Target, a bacterial antibiotic biosynthesis monooxygenase: MIVVAKLKAQEEKAANLEAELRDMVEKVASEDGTIAYTLHKSSNDPTLFMFYEKYRDAEALTHHSSTPYFKALFGAIKPLLAAPAEIEMYEELAALNK

Starting nanobody, numbered sequentially along the chain: QVQLVESGGGLVQAGGSLRLSCAASGSGFMIIEMGWYRQAPGKQRELVAAIDDDGKAYYGDFVKGRFTISRGNAKNTVYLQMNSLSVEDTAVYYCAALIATSEGQLAYYWGQGTQVTVSS

Here is the predicted structure of the unmutated complex.
């Protein structure tokens, strides 16, 4: 299961948002069902960040979204965001294995 | 399957109060947070207030203590008490909920919006 989450910081809050998002990447490391969790920053907009996330199955995503640190992240970033987080779900159809 | 229904909007004089309510209906979902966003013409939606499933509340900077979000006895309902309203609070107010479904979806769901108009 693929999740793409886009997070746009308010002006002057991008550094604070990035710090919270980097911390989340470290906390996810203990999740066996989370296969990929990659933080990206837009090349054109320094306030726009993106997570690429890959989960083994729906149970793994439910586990991730039920953790105390997931809930804490959403609370911590809410006053930093310019708009609600944009979350989209994808099915992986093909991938390059290098 | 999930529907969010807002109510309580309307016309009010500056300095007045309104109370908004929102109820989520449907089955097979868990609500991670619920809250209110607002949008004035030509502007982006902005956070007004949100409350998570532990009851912790978050407010947009412009609220400055004037609004209070609370959760109903049924955890699928939230209320927004808005006091000391000014013309700048005129907007469409949208209920929003971050919802996890039993089918493995995680997304924000939105109500249709309720108009709040503050006259001077």
């Amino acid at each position: 299961m693929i999740v793409v989450a886009k997070l746009k910081a308010q002006e002057e809050k991008a550094a604070n948002l990035e710090a919270e998002l980097r911390d989340m990447v470290e906390k996810v490391a203990s999740e066996d069902g989370t296969i990929a969790y990659t933080l990206h920053k837009s090349s054109n907009d320094p306030t726009l960040f993106m997570f690429y996330e890959k989960y083994r199955d729906a149970e793994a995503l439910t586990h991730h979204s039920s953790t105390p640190y997931f809930k804490a992240l959403f609370g911590a970033i809410k006053p930093l965001l310019a708009a609600p987080a944009e979350i989209e779900m994808y099915e992986e159809l093909a991938a390059l294995n290098k | 399957q999930v529907q969010l229904v807002e109510s309580g909007g309307g016309l009010v004089q500056a300095g007045g109060s309104l109370r908004l309510s929102c109820a989520a209906s449907g089955s097979g979902f868990m609500i991670i947070e619920m809250g209110w966003y607002r949008q004035a013409p030509g502007k982006q939606r902005e956070l007004v207030a949100a409350i998570d499933d532990d009851g912790k509340a978050y407010y947009g900077d412009f609220v400055k203590g004037r609004f209070t979000i609370s959760r109903g006895n049924a955890k699928n309902t939230v209320y927004l008490q808005m006091n000391s309203l000014s013309v700048e609070d005129t907007a469409v107010y949208y209920c929003a909920a971050l919802i996890a479904t039993s089918e493995g979806q995680l997304a924000y769901y939105w109500g249709q919006g309720t108009q709040v108009t503050v006259s001077s």

All structures here are generated by a model, and all effects on binding are predicted from them rather than measured.

## Mutant 1: G104A

In a word, the prediction for G104A is "worse". Binder G104, in CDR3, only grazes target M1, A58, L61 and M89, and with alanine there the model cannot place the nanobody reliably. The added methyl may crowd this spot or restrict the loop in its present form. The starting sequence remains the working design.

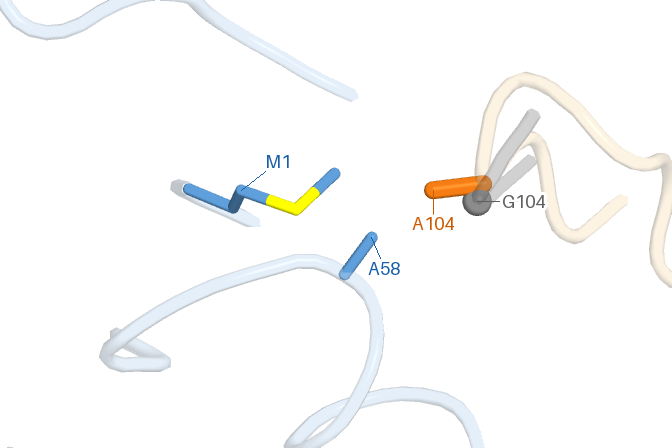
G104A beside target M1 and A58, with the old side chain in gray, the new one in orange and target residues in blue. These views use one predicted model apiece and draw its polar contacts as dashes; the description keeps to bonds found in a majority of the models.

## Mutant 2: I32V/Y58E/G104Q

Our model suggests that I32V/Y58E/G104Q greatly hinders recognition of the target. In the working design, CDR1 residue I32 rests against target F70 and CDR2 residue Y58 covers target G75. The swaps trim the first, make the second acidic and put a long polar side chain at binder position 104. No dependable complex emerges, so the blame cannot be divided, and none is kept.

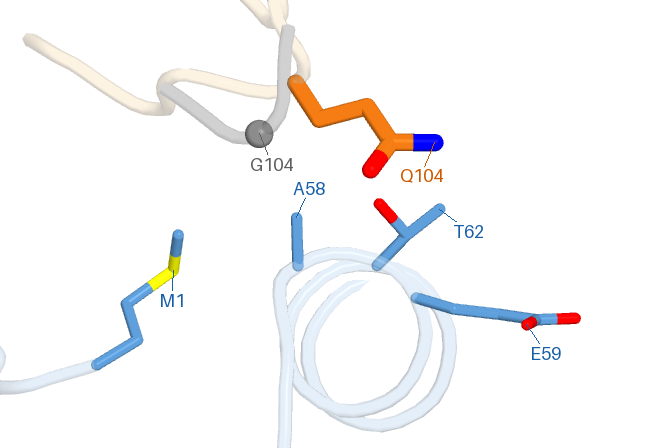
G104Q with target M1, A58, E59 and T62.

## Mutant 3: Y58F

Y58F makes predicted binding neither much stronger nor much weaker. Phenylalanine lies against target G75 just as tyrosine does. A glycine in a helix leaves a flat patch that an aromatic ring can cover, and the ring apparently matters more here than the hydroxyl. The working design keeps Y58.

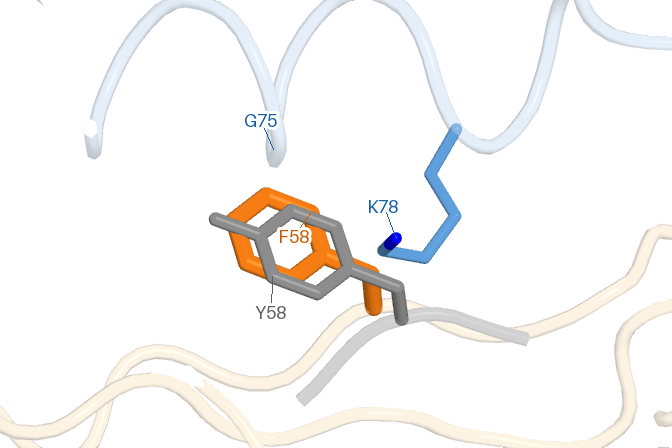
Y58F with target G75 and K78.

## Mutant 4: Y108E

If the binder takes on Y108E, its engagement with the target is expected to be severely impaired. Y108, in CDR3, leans on target A85, whereas the glutamate mutant has no convincing bound arrangement. A carboxylate is probably a poor substitute for a broad ring against this small nonpolar residue. Y108 stays.

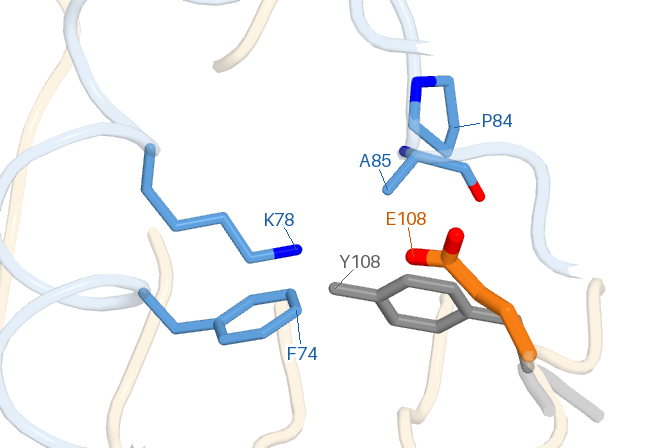
Y108E with target F74, K78, P84 and A85.

## Mutant 5: A107G

The A107G mutant's predicted affinity for the target increases. Binder A107, in CDR3, has no consistent partner, and glycine there just brushes target I87. So light a contact hardly explains the gain, though losing the methyl may let the loop settle more comfortably. A107G enters the working design.

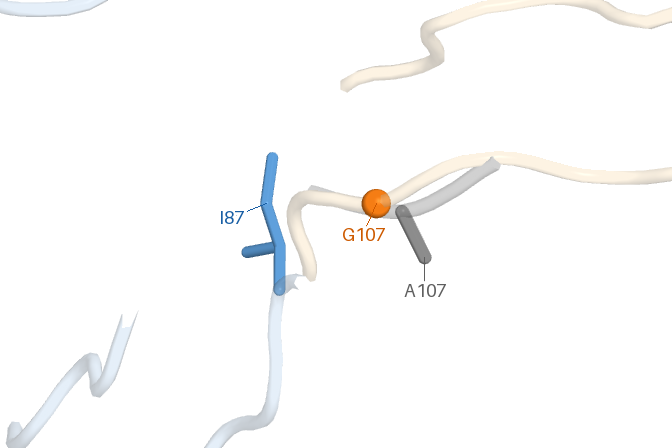
A107G with target I87.

## Mutant 6: E33D/A50D/G104W

Summed up briefly, the forecast for E33D/A50D/G104W is "much worse". Target K78 normally forms a salt bridge with E33 in CDR1 and touches A50 in CDR2. The mutant alters both partners, adds a bulky indole at binder position 104 and cannot be docked with confidence. Crowding or a poorly placed charge could be responsible, but the swaps are not separated here. The working design is unchanged.

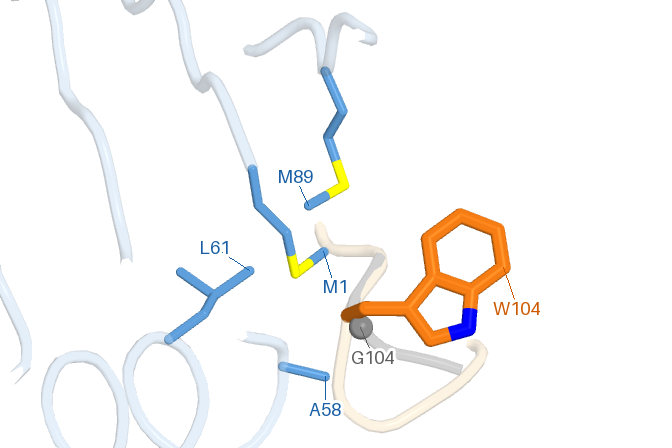
G104W with target M1, A58, L61 and M89.

## Mutant 7: Y58R/G104Y/Y108A

Y58R/G104Y/Y108A makes modelled binding far weaker. In the working design, Y58 now meets target K78 as well as G75, and Y108 sits on target A85. The mutant removes both rings, adds one in place of glycine and yields no trustworthy complex. Losing Y108 is a plausible contributor, given Y108E, although any of the swaps could hurt. All are dropped.

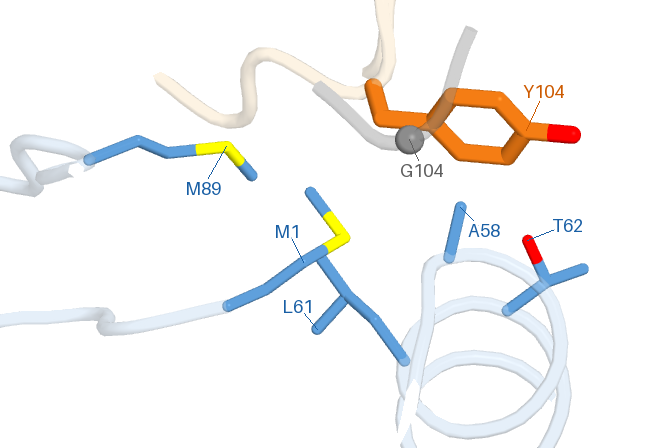
G104Y with target M1, A58, L61, T62 and M89.

## Mutant 8: G104A

With A107G now in place, our model suggests that G104A hinders recognition of the target. This time the contacts can be read: alanine presses against target M1 and A58, which glycine only skims, while binder Y58 loses touch with target K78. The methyl may nudge this version of the nanobody enough to cost it contact elsewhere. The working design keeps G104.

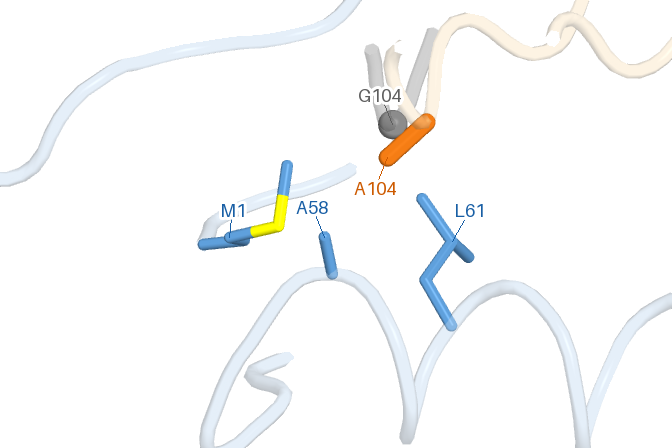
G104A with target M1, A58 and L61.

## Mutant 9: Y58D

If the binder takes on Y58D, the model expects its engagement to be impaired. Aspartate stays against target K78 and forms a salt bridge with it, and binder Y108 picks up target F74, but the contact with target G75 is gone. An extra charge pair on a lysine already served by binder E33 seems not to repay the loss of the ring. The swap is not kept.

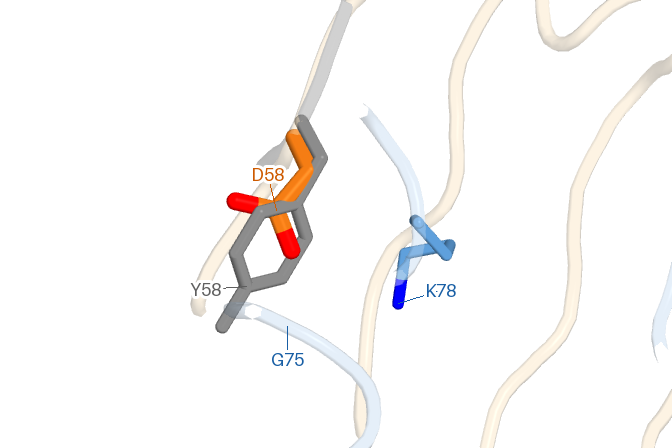
Y58D with target G75 and K78.

## Mutant 10: E33P/G104D/Y108F

The E33P/G104D/Y108F mutant's computed affinity falls sharply. Proline removes the acid that pairs with target K78 and constrains the backbone, aspartate brings charge to the nonpolar patch around target M1, and phenylalanine drops the hydroxyl from the ring on target A85. With no reliable structure for the mutant, these effects cannot be untangled. None is carried forward.

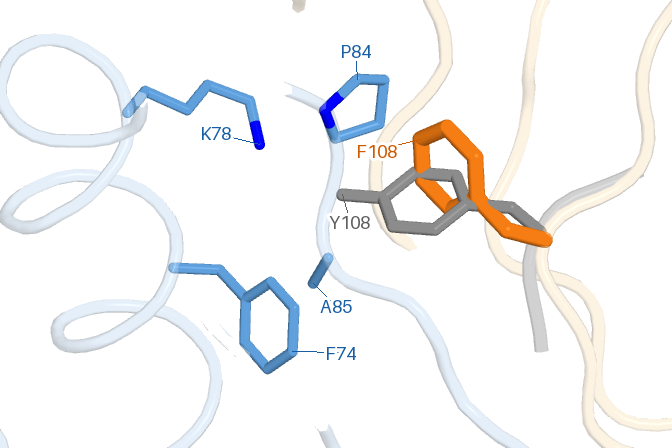
Y108F with target F74, K78, P84 and A85, the mutant overlaid on the earlier design's pose.

## Mutant 11: E33D

The one-word prediction for E33D is "better". Aspartate keeps the salt bridge to target K78 with a side chain one methylene shorter. Meanwhile, binder I32 gains contact with target K71, and binder Y58 lets go of target K78. The shorter acid may draw CDR1 closer to the target helix. E33D joins A107G in the working design, which shows that a useful swap can hide in a poor combination such as mutant 6.

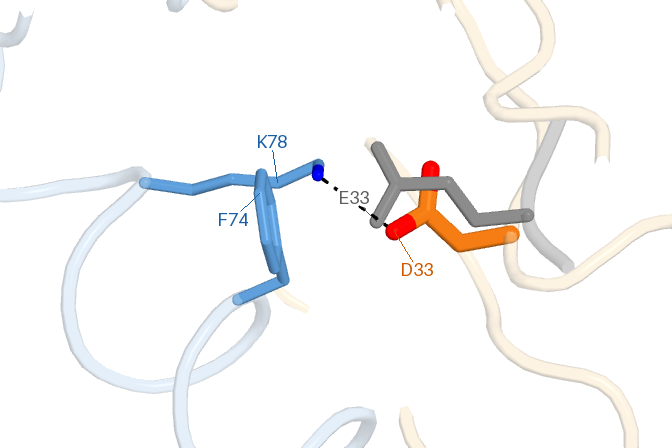
E33D with target F74 and K78.

## Mutant 12: Y108R

The model suggests that Y108R badly hinders recognition. Binder Y108 now hydrogen-bonds to target K78 besides resting on target A85, and with arginine no credible binding mode is found. A positive charge near the lysine may be unwelcome, but glutamate also fares very poorly, so the simpler inference is that the tyrosine itself is missed. It stays in the working design.

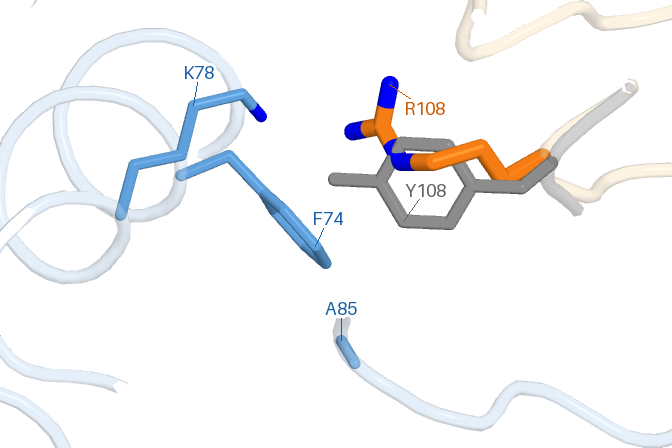
Y108R with target F74, K78 and A85, the mutant overlaid on the earlier design's pose.

## Mutant 13: I32Y

I32Y makes predicted binding much weaker. Isoleucine fits against target F70 and K71. Tyrosine keeps F70 and reaches target S65, hydrogen-bonding to its backbone and side chain, but gives up K71, while binder L106 comes away from target L61. The larger ring probably disturbs a nonpolar fit that is worth more than the new polar bonds. I32 is retained.

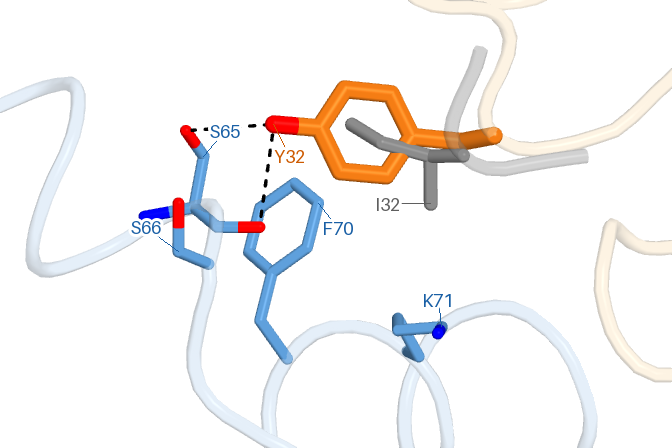
I32Y with target S65, S66, F70 and K71.

## Mutant 14: Y58F

If the current working design takes on Y58F, its engagement is predicted to be roughly preserved. Either ring covers target G75, as in mutant 3, so the hydroxyl still looks dispensable with A107G and E33D present. The working design continues with tyrosine.

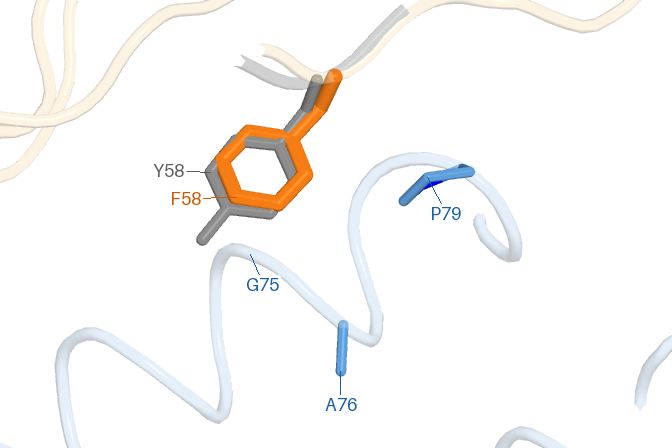
Y58F with target G75, A76 and P79.

## Mutant 15: G104Y/L106I/Y108V

The G104Y/L106I/Y108V mutant's modelled affinity drops steeply. Binder L106 normally nestles among target L61, S65 and F70, with binder Y108 engaging target K78 and A85. The swaps add bulk at 104, move the side-chain branch at 106 and remove the ring and hydroxyl at 108. The model cannot seat this mutant with any certainty, perhaps because CDR3 no longer matches the surface. No single swap can be blamed, and all are discarded.

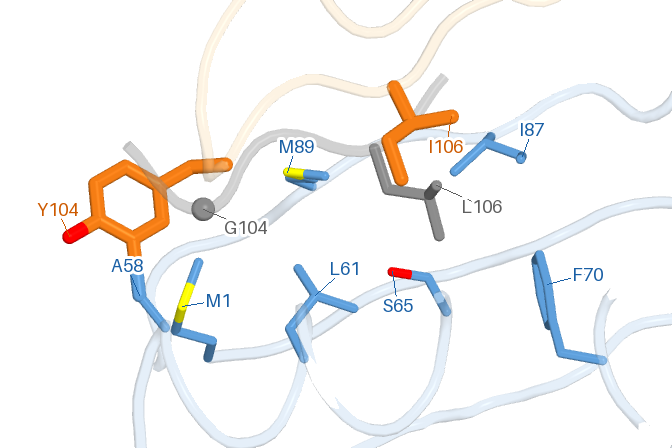
L106I and G104Y with target M1, A58, L61, S65, F70, I87 and M89.

## Mutant 16: D33N

Put briefly, the computed verdict on D33N is "far worse". Asparagine is close to aspartate in size and shape but cannot form its salt bridge with target K78, and the mutant has no well-defined position on the target. Since both acids work at binder position 33, the negative charge appears to be the essential feature. D33 stays.

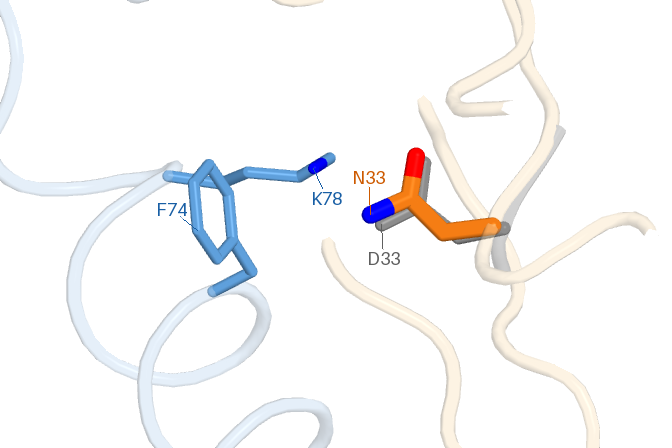
D33N with target F74 and K78, the mutant overlaid on the earlier design's pose.

## Mutant 17: Y58H

Our model suggests that Y58H hinders recognition of the target. Histidine still lies on target G75 and adds a hydrogen bond to its backbone, so the contacts alone do not explain the loss. Taken with Y58F and Y58D, the result implies that this patch prefers a larger, less polar ring. The swap is left out.

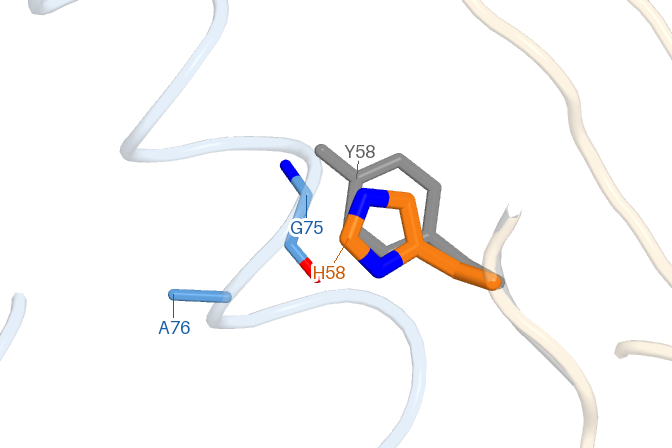
Y58H with target G75 and A76.

## Mutant 18: D54Y

D54Y makes binding weaker in the prediction. Binder D54, in CDR2, forms a salt bridge with target K71, whereas tyrosine makes only glancing contact with that lysine. The likely cost is a charge pair lost with little new packing in return. The working design keeps D54.

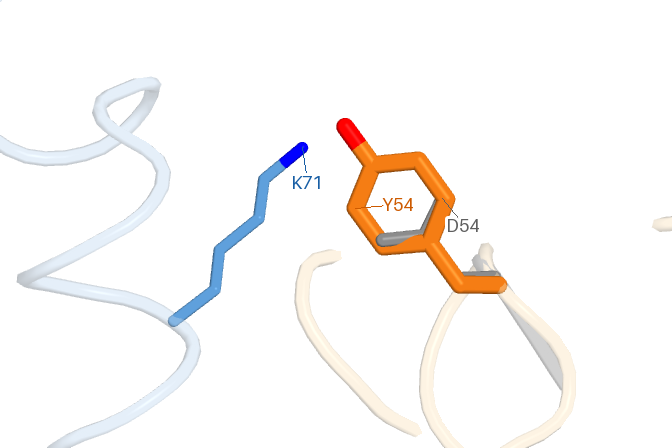
D54Y with target K71.

## Mutant 19: D53N/A100I/G104A

If the binder takes on D53N/A100I/G104A, its engagement is expected to be enhanced. In CDR2, N53 trades a salt bridge with target K71 for a hydrogen bond, while binder D54 keeps its own bridge to that lysine. In CDR3, A100 lightly touches target S65, and isoleucine extends that light contact to target T62. Binder A104 sits against target A58, and framework residue L47 gains contact with target P79.

G104A alone is unfavorable in both earlier backgrounds, so the other changes may either accommodate it or outweigh it. No swap can be credited individually, and all three enter the working design.

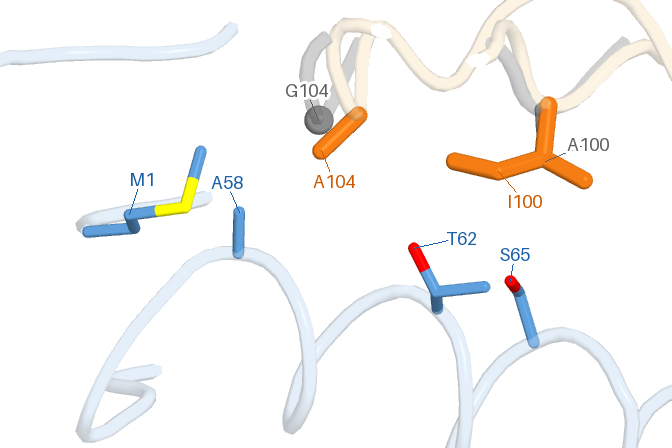
G104A and A100I with target M1, A58, T62 and S65.

## The resulting design

The best design overall carries E33D/D53N/A100I/G104A/A107G. It is predicted to bind far better than the starting nanobody, and its interface is modelled with confidence.

Final sequence: QVQLVESGGGLVQAGGSLRLSCAASGSGFMIIDMGWYRQAPGKQRELVAAIDNDGKAYYGDFVKGRFTISRGNAKNTVYLQMNSLSVEDTAVYYCAALIITSEAQLGYYWGQGTQVTVSS

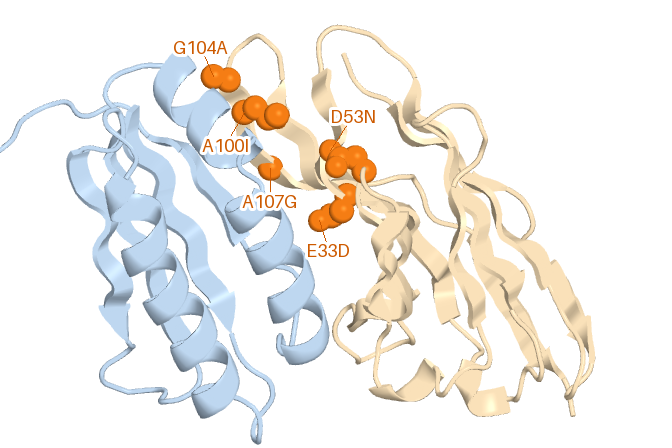
The whole final complex, with the target in pale blue, the binder in pale orange and the side chains that differ from the start as orange spheres.

## What this target wants from a binder

The predictions favor acidic partners for the target's helical lysines, K78 and K71. The clearest case is binder position 33, facing K78, where aspartate beats glutamate and neutral asparagine is far worse. Target K71 is better served by an acid than a tyrosine at binder position 54, while the neighboring position 53 can be asparagine, at least alongside A100I and G104A.

Around these charges, the predictions favor nonpolar side chains of a suitable size. Binder position 32 prefers isoleucine to tyrosine against target F70 and K71. Position 58 takes tyrosine or phenylalanine over target G75, and position 108 does best with tyrosine, which reaches target A85 and K78. CDR3 benefits from glycine at 107, and the favored designs stay small at 104, with alanine appearing in an improvement only in combination. Every mutant with a larger residue at 104 fares far worse, though each carries other swaps too.

The final model also sets binder L98 against target F74, binder L106 against target F70 and I87, and framework Y37, R45 and W110 around target P84. Binder L47 and A50 flank target K78, and binder D61 pairs with target K13. None of these binder positions is varied alone, so their preferences remain open.

The predictions argue against neutralizing binder position 33 or 54, placing a charge at 108, putting a bulky ring at 32, or using a smaller, more polar residue at 58. As I32Y, Y58D and Y58H suggest, a new hydrogen bond or salt bridge here is unlikely to make up for a nonpolar side chain that already fits.